# Nanobody replacements against a Burkholderiaceae DUF4440 domain-containing protein

Target, the DUF4440 domain-containing protein: MNEADVQQEVIRLEQARCRALIEADIGSLEKLVSDDVVHVHANGKTDDKAAYLSMVEKQIRFLEASRQELDVRVYGDAAIATGRLDQVIELKQTAQRINMHVMTTQVWVKRDAIWQQVSQSQCQIGGFDLDTQLVGNPRH

Starting nanobody, numbered sequentially along the chain: QVQLVESGGGLVRTGGSLRLSCAASGSTSIDDITKWYRQAPGLQREWIATILGDRYPFYASSVEGRFTGSRENEETVYLYLNNLEPEDTAVYYCEVVTEKTNRAYWGQGTQVTVSS

Co-folded model of the target and the binder:
């Protein structure tokens, strides 16, 4: 594949990952992220694959997940995808909804002709907004 | 039953830092949800952060980049307040929603005062 073909494939895979989040499609996520994946959060904590899949299954419902633009740079069998990700999430236990606006950097690696995500880091673009929720209120 | 105590407030100059503590005792878990709010005089209570378990912090726009929440253990969550401004002056509250029973508990609040 030439560089442009790799760029389009990585974009397609990231879009599939976003759809899998919205659908809570654990099977697709298992194929898209590598067994050695690391997701880094703003507080310095990391998720391995099991923690990432458990989060989607048990803790966070993704109501929206969309890419504005995704810049993909190709380095042989590795690709670095950088771009804005907008999400609406719901915390399953409390029903709190949060509008998330983040900049992400991801690393995708081709192994045995298969591209998988091996890393993701994200940071907030500004702050998040509380959305449509009846927030638990201490007055009660 | 859970008992909840906020602490760590005080008087600090503009640009200063504080560490707030939300200490919960009783039937608590590493997977509990801790939410932080603040209320300045004459204003409505403002959501400022949610820490889901120990891994997933979410920050409001008014505090993003300056405040950091982290779970120390099953009982205690910290909120680190950095680069404080006079506008951050408020009573700070934590709310803990327990993972196992889905009950919400609140503390009495801790006063933060930022002088110029």
């Amino acid at each position: 594949m030439n560089e442009a073909d790799v760029q389009q494939e990585v974009i397609r895979l990231e879009q599939a990952r976003c759809r899998a989040l919205i659908e809570a499609d654990i099977g697709s996520l298992e194929k898209l992220v590598s067994d050695d994946v690391v997701h880094v959060h703003a507080n310095g904590k990391t998720d391995d694959k099991a923690a990432y899949l458990s989060m989607v299954e048990k803790q966070i419902r993704f109501l929206e997940a969309s890419r504005q633009e995704l810049d993909v740079r190709v380095y042989g069998d590795a690709a670095i995808a950088t771009g804005r990700l907008d999400q609406v999430i719901e915390l399953k236990q409390t029903a709190q909804r949060i509008n998330m606006h983040v900049m992400t950097t991801q690393v995708w690696v081709k192994r045995d002709a298969i591209w998988q995500q091996v890393s993701q880091s994200q940071c907030q673009i500004g702050g998040f907004d509380l959305d449509t929720q009846l927030v638990g209120n201490p007055r009660h | 039953q859970v008992q909840l105590v906020e602490s760590g407030g005080g008087l600090v100059r503009t640009g200063g830092s504080l560490r707030l503590s939300c200490a919960a005792s009783g039937s608590t878990s590493i997977d509990d949800i801790t939410k932080w709010y603040r209320q300045a005089p004459g204003l409505q209570r403002e959501w400022i952060a949610t820490i889901l378990g120990d891994r997933y912090p979410f920050y409001a726009s008014s505090v993003e980049g300056r405040f950091t929440g982290s779970r120390e253990n099953e009982e205690t969550v910290y909120l680190y307040l950095n680069n404080l401004e006079p506008e951050d002056t408020a009573v700070y509250y934590c709310e803990v929603v327990t993972e196992k029973t889905n009950r919400a508990y609140w503390g009495q609040g801790t006063q933060v005062t930022v002088s110029s």

All structures and binding outcomes here are computed, and none has been checked by experiment.

## Design 1: R55G

Adding R55G to the binder should make binding far weaker. Arg55, in the binder's CDR2, forms a salt bridge with target Asp47 and a hydrogen bond to the backbone of target Thr46. Glycine can supply neither and makes the loop more flexible, which may be why no reliable pose emerges. The starting sequence remains the current lead.

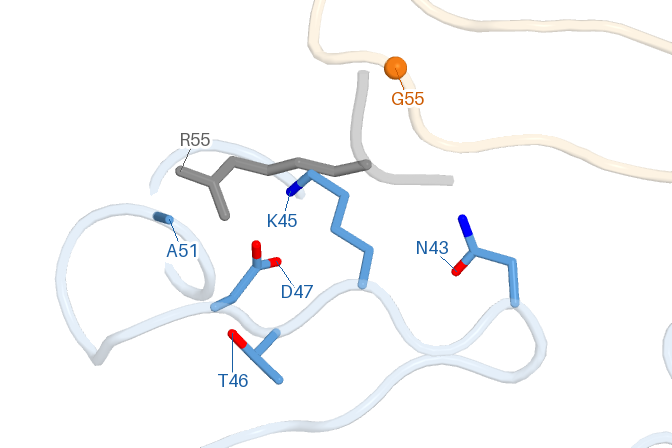
R55G near target Lys45, Thr46 and Asp47, with the old side chain in gray, the new residue in orange and target residues in blue. Here and below, any dashes link polar atoms that lie close in one sampled model; the text goes by what most predictions agree on, which may be fewer bonds.

## Design 2: T50N

For T50N, the predicted call is much reduced binding. The binder's CDR2 Thr50 hydrogen-bonds to target Gln96, while the asparagine version has no dependable docking arrangement. Asparagine is polar too, but its different reach and lack of a β-branch may fit poorly here. Thr50 stays.

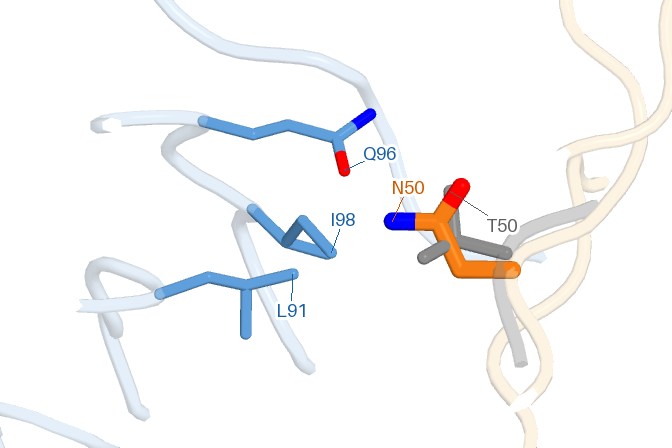
T50N laid onto the earlier pose, near target Leu91, Gln96 and Ile98.

## Design 3: E95Q

Summary for E95Q: a large predicted setback. Glu95, at the base of the binder's CDR3, has no consistent contact with the target, yet removing its charge leaves the complex without a trustworthy pose. The contacts don't explain this, and the glutamate is kept.

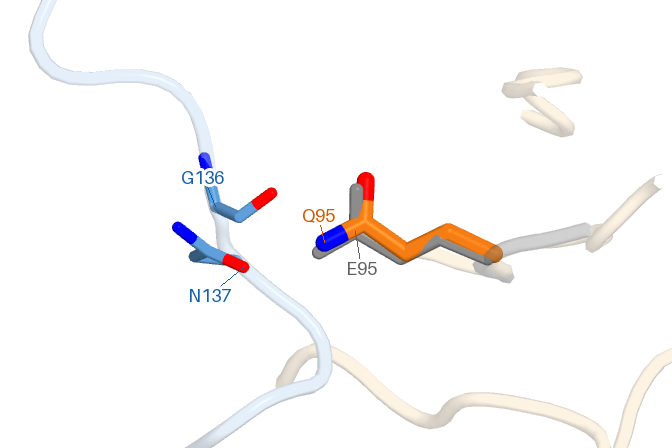
E95Q laid onto the earlier pose, with target Gly136 and Asn137.

## Design 4: K35R

K35R is predicted to be about neutral for binding. The binder's CDR1 Lys35 rests against target Thr94 and Gln96. Arginine keeps the charge and trades that packing for a hydrogen bond to Gln96, while binder Ile33 picks up target Gln93. The exchange seems to come out even, so the current lead stands.

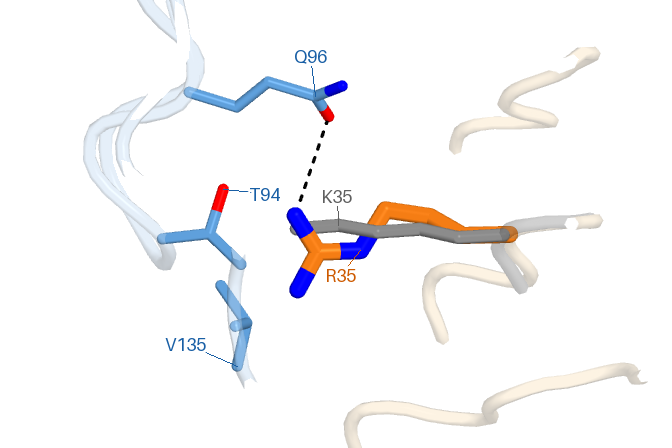
K35R beside target Thr94 and Gln96.

## Design 5: P57Q

Note on P57Q: predicted binding goes up. Proline and glutamine both sit against target Asn43 at this CDR2 position. The new contacts are next door, where binder Asp54 meets target Lys45 and binder Arg55 meets target His41. Releasing proline's backbone constraint may let the loop settle more closely onto the target. This design becomes the current lead.

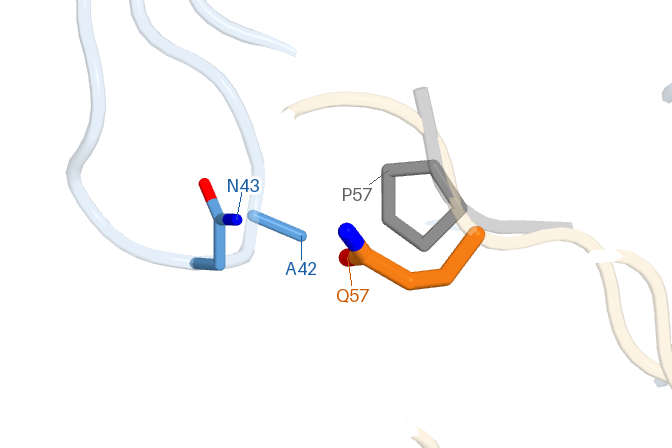
P57Q beside target Ala42 and Asn43.

## Design 6: Y59E

Grafting Y59E onto the current lead leaves its modelled grip about unchanged. The binder's CDR2 Tyr59 uses its backbone to hydrogen-bond with target Gln124 and the backbone of target Phe128. Glutamate keeps only the Phe128 link.

Elsewhere, binder Arg45 and Trp47 gain contacts with target His140 and Ile98 respectively, the backbone bond to target Asn43 shifts from binder Asp54 to Arg55, and the packing gained with P57Q disappears. These changes may offset one another. Tyr59 stays.

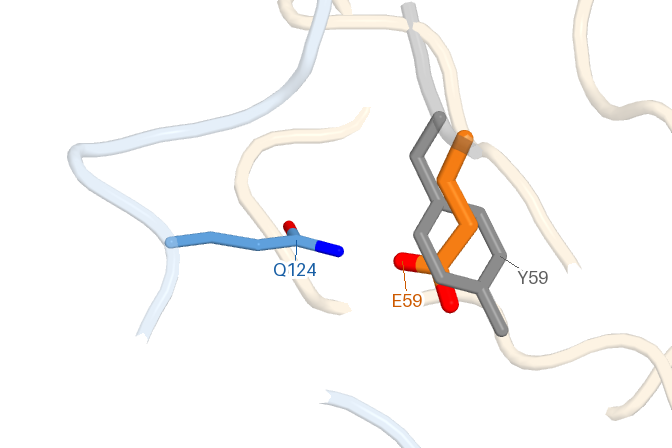
Y59E near target Gln124.

## Design 7: I33V

Adding I33V should make binding weaker. Either residue at this CDR1 position touches target Gln93 and Thr94, and binder Val97 even gains a backbone hydrogen bond to Gln93. The contacts give no clear reason for the drop, though valine, one carbon smaller, may fit less snugly. Ile33 is retained.

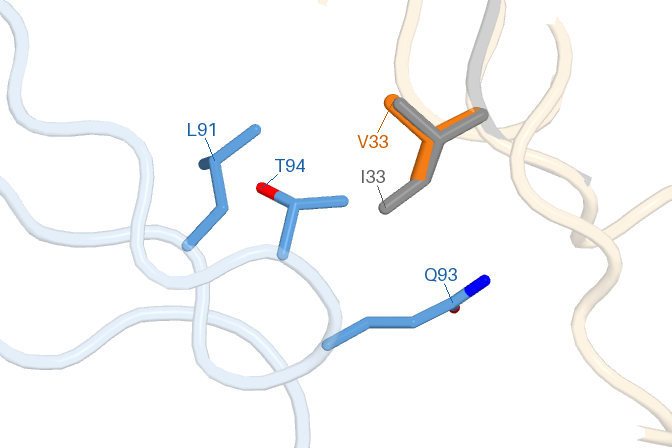
I33V near target Leu91, Gln93 and Thr94, with the old binder laid onto the new pose.

## Design 8: F58W

The predicted call on F58W is little effect on binding. In the current lead, CDR2 Phe58 lies on a hydrophobic patch formed by target Ile89, Ile98, Met100 and Phe128. Tryptophan's larger ring reaches target Ile60 and Leu91 but gives up Phe128.

The binder's framework Trp47 shifts from target Leu130 to Ile98, Phe128 and Asp129, and binder Asp54 loses its salt bridge with target Lys45. Gains and losses appear to balance, and the current lead is unchanged.

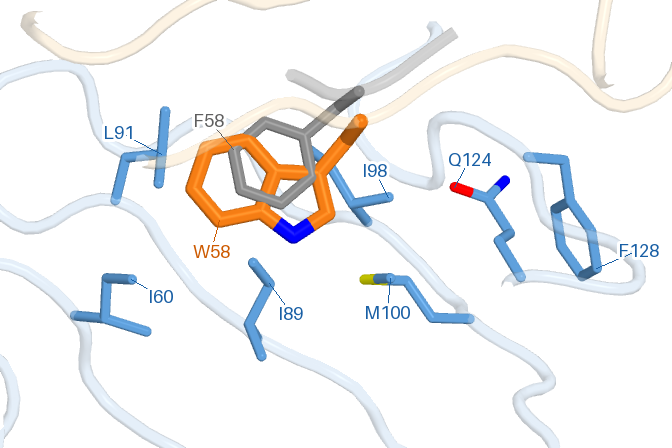
F58W among target Ile60, Ile89, Leu91, Ile98, Met100 and Phe128.

## Design 9: F58I

Summary for F58I: a severe predicted setback. Where the binder's phenylalanine covers the hydrophobic patch, isoleucine yields no reliable pose. Since tryptophan is tolerated, the site probably needs a broad aromatic face as well as hydrophobicity. Phe58 is kept.

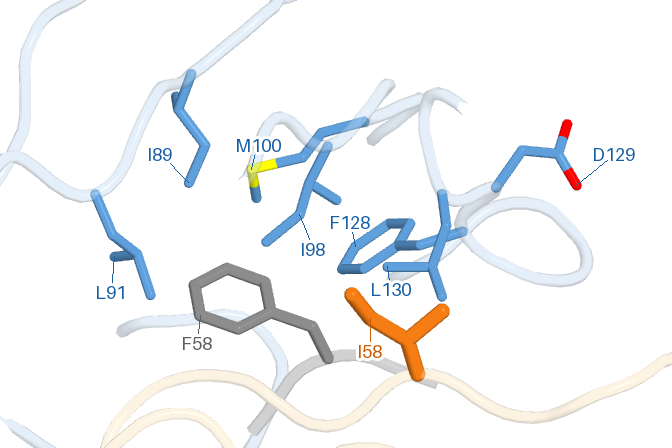
F58I near target Ile89, Ile98, Met100 and Phe128.

## Design 10: Y59K

Y59K is predicted to be unfavorable for binding. Lysine preserves both backbone hydrogen bonds, to target Gln124 and Phe128. However, binder Ile33 loses target Thr94, and binder Gln57 loses target Asn43. Glutamate is tolerated here, so positive charge may be the problem, although no contact shows that directly. The replacement is dropped.

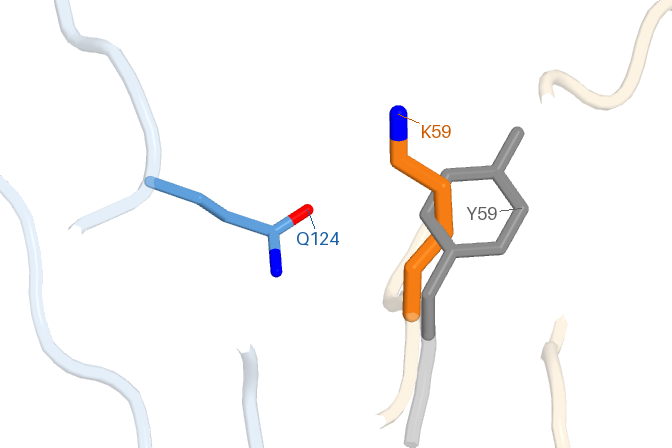
Y59K near target Gln124.

## Design 11: K35Y

Note on K35Y: computed binding stays roughly put. Tyrosine keeps lysine's packing against target Thr94 and Gln96 and adds a hydrogen bond to Thr94. Meanwhile binder Ile33 loses Thr94, and binder Arg55 loses target His41 and Lys45. The position apparently doesn't need a positive charge, but the current lead stands.

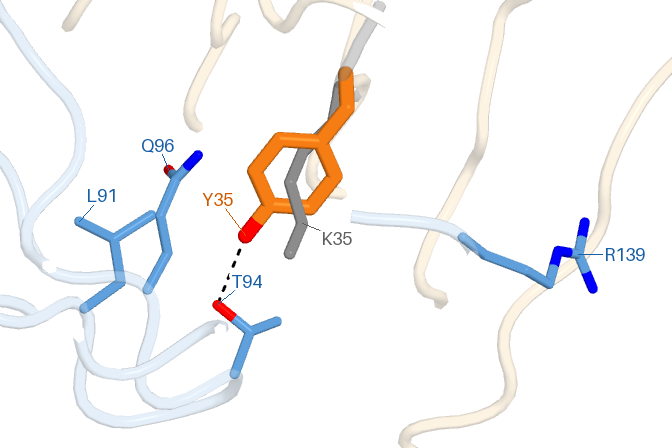
K35Y near target Leu91, Thr94 and Gln96.

## Design 12: L52P, T98R and N102D

Grafting L52P, T98R and N102D together onto the current lead greatly loosens its predicted grip. The binder's CDR2 Leu52 touches target Ile60. In its CDR3, the Thr98 backbone and Asn102 both hydrogen-bond to target Gln93.

The variant has no credible pose. Proline could distort CDR2, or the new charges could upset CDR3, but the effects can't be separated. None of these replacements is kept.

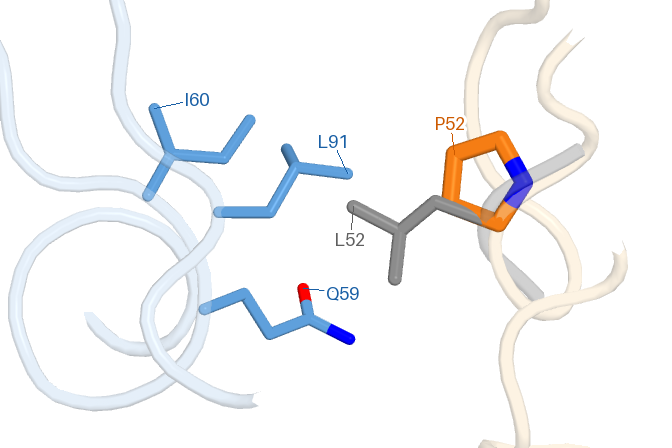
L52P laid onto the earlier pose, near target Gln59, Ile60 and Leu91.

## Design 13: F58W, V97N and A104S

Adding F58W, V97N and A104S together should make binding tighter. Binder Trp58 now keeps all of phenylalanine's partners and adds target Ile60 and Leu91. In CDR3, Val97 only touches target Thr94, whereas Asn97 also packs against target Gln93 and hydrogen-bonds to it through both backbone and side chain. Binder position 104 makes no lasting contact as either residue.

Binder Leu52 gains target Gln59, Tyr56 packs against target Asp47, and Asn102 bonds to the target's Gln93 backbone. Binder Asp54 loses its links to target Asn43 and Lys45.

F58W alone is neutral, and an amide at position 97 plausibly suits the target's polar loop, but no single replacement can take the credit. All three enter the current lead.

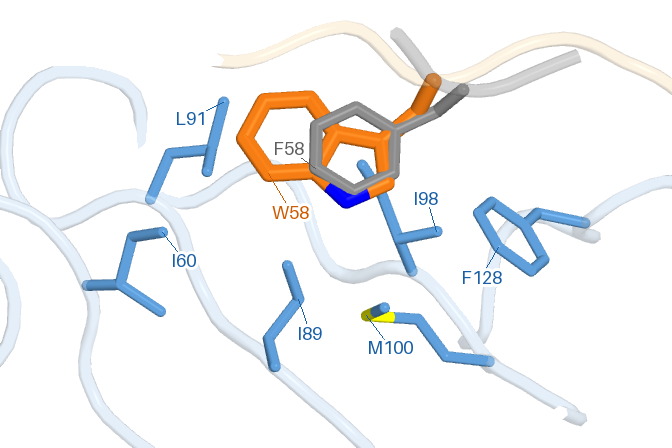
F58W in the combined design, among target Ile60, Ile89, Leu91, Ile98, Met100 and Phe128.

## Design 14: Y59Q

With Y59Q, the predicted call is essentially no change in binding. Glutamine keeps tyrosine's backbone-to-backbone hydrogen bond with target Phe128, though the binder's framework Glu64 loses target Gln124 and Gly127. A main-chain bond needs no aromatic ring, which may explain the tolerance. Tyr59 stays.

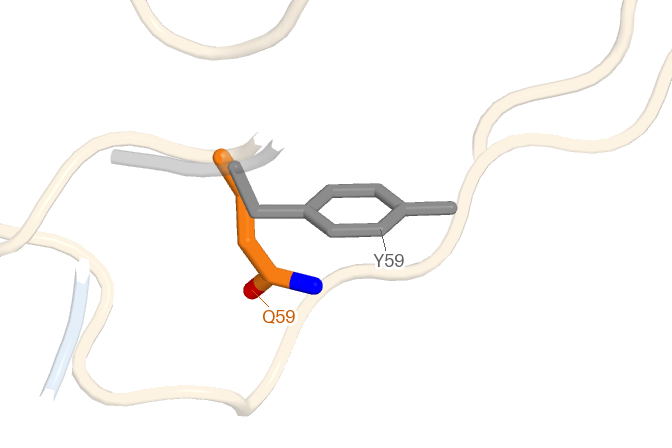
Y59Q, with no target residue close enough to be drawn.

## Design 15: K35T

Summary for K35T: a predicted improvement. Threonine exchanges lysine's packing on target Thr94 and Gln96 for a hydrogen bond to Gln96. Binder Asp54 regains its backbone bond to target Asn43 and its salt bridge with target Lys45. Binder Trp47 gains target Phe128, while Tyr56 loses its packing on target Asp47.

Arginine also bonds to Gln96, in an earlier background, without any predicted benefit. Threonine's compactness may therefore matter, letting the surrounding interface seat better. This becomes the current lead.

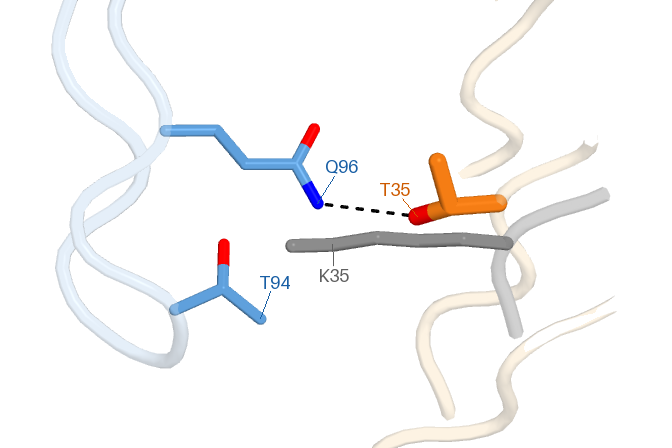
K35T beside target Thr94 and Gln96.

## Design 16: T50G

T50G is predicted to be strongly unfavorable for binding. Glycine loses the hydrogen bond to target Gln96 and makes no stable contact of its own. Binder Thr35 also loses Gln96, Ile33 loses target Thr94, and Trp47 loses target Phe128. Given that asparagine fares poorly too, threonine's particular shape and hydroxyl probably help organize this area. Thr50 stays.

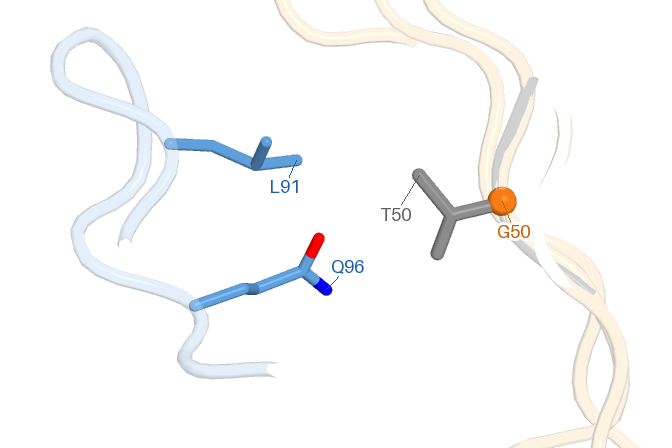
T50G near target Leu91 and Gln96.

## What this target wants from a binder

The best design overall is Design 15, carrying K35T, P57Q, F58W, V97N and A104S. It has a confidently modelled interface and is predicted to bind far better than the start.

Its sequence: QVQLVESGGGLVRTGGSLRLSCAASGSTSIDDITTWYRQAPGLQREWIATILGDRYQWYASSVEGRFTGSRENEETVYLYLNNLEPEDTAVYYCEVNTEKTNRSYWGQGTQVTVSS

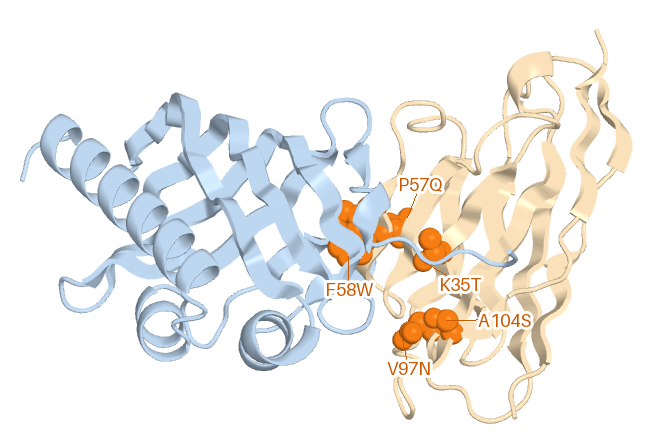
The final complex, with the target in pale blue, the binder in pale orange and side chains that differ from the start as orange spheres.

The predictions favor an interface centered on CDR2. Binder position 58 needs a large aromatic, phenylalanine or tryptophan, over the target's hydrophobic patch around Ile89, Ile98 and Met100. Binder Arg55 and Tyr56 engage target Asp47, Asp54 pairs with target Lys45, and glutamine is preferred to proline at binder position 57. Binder Tyr59 holds target Gln124 and Phe128 through its backbone, with framework Trp47, Ser61 and Glu64 covering the same stretch.

Facing target Gln96, the predictions favor small hydroxyl side chains, namely binder Thr35 and Thr50. The target's Gln93–Thr94 loop is met by binder Ile33 and by the amides of Asn97 and Asn102, although Asn97 is only tested in combination.

They argue against glycine at binder position 55, glycine or asparagine at 50, isoleucine at 58, lysine at 59, valine at 33, and L52P, T98R and N102D together. They also favor keeping binder Glu95, even though it has no steady contact with the target.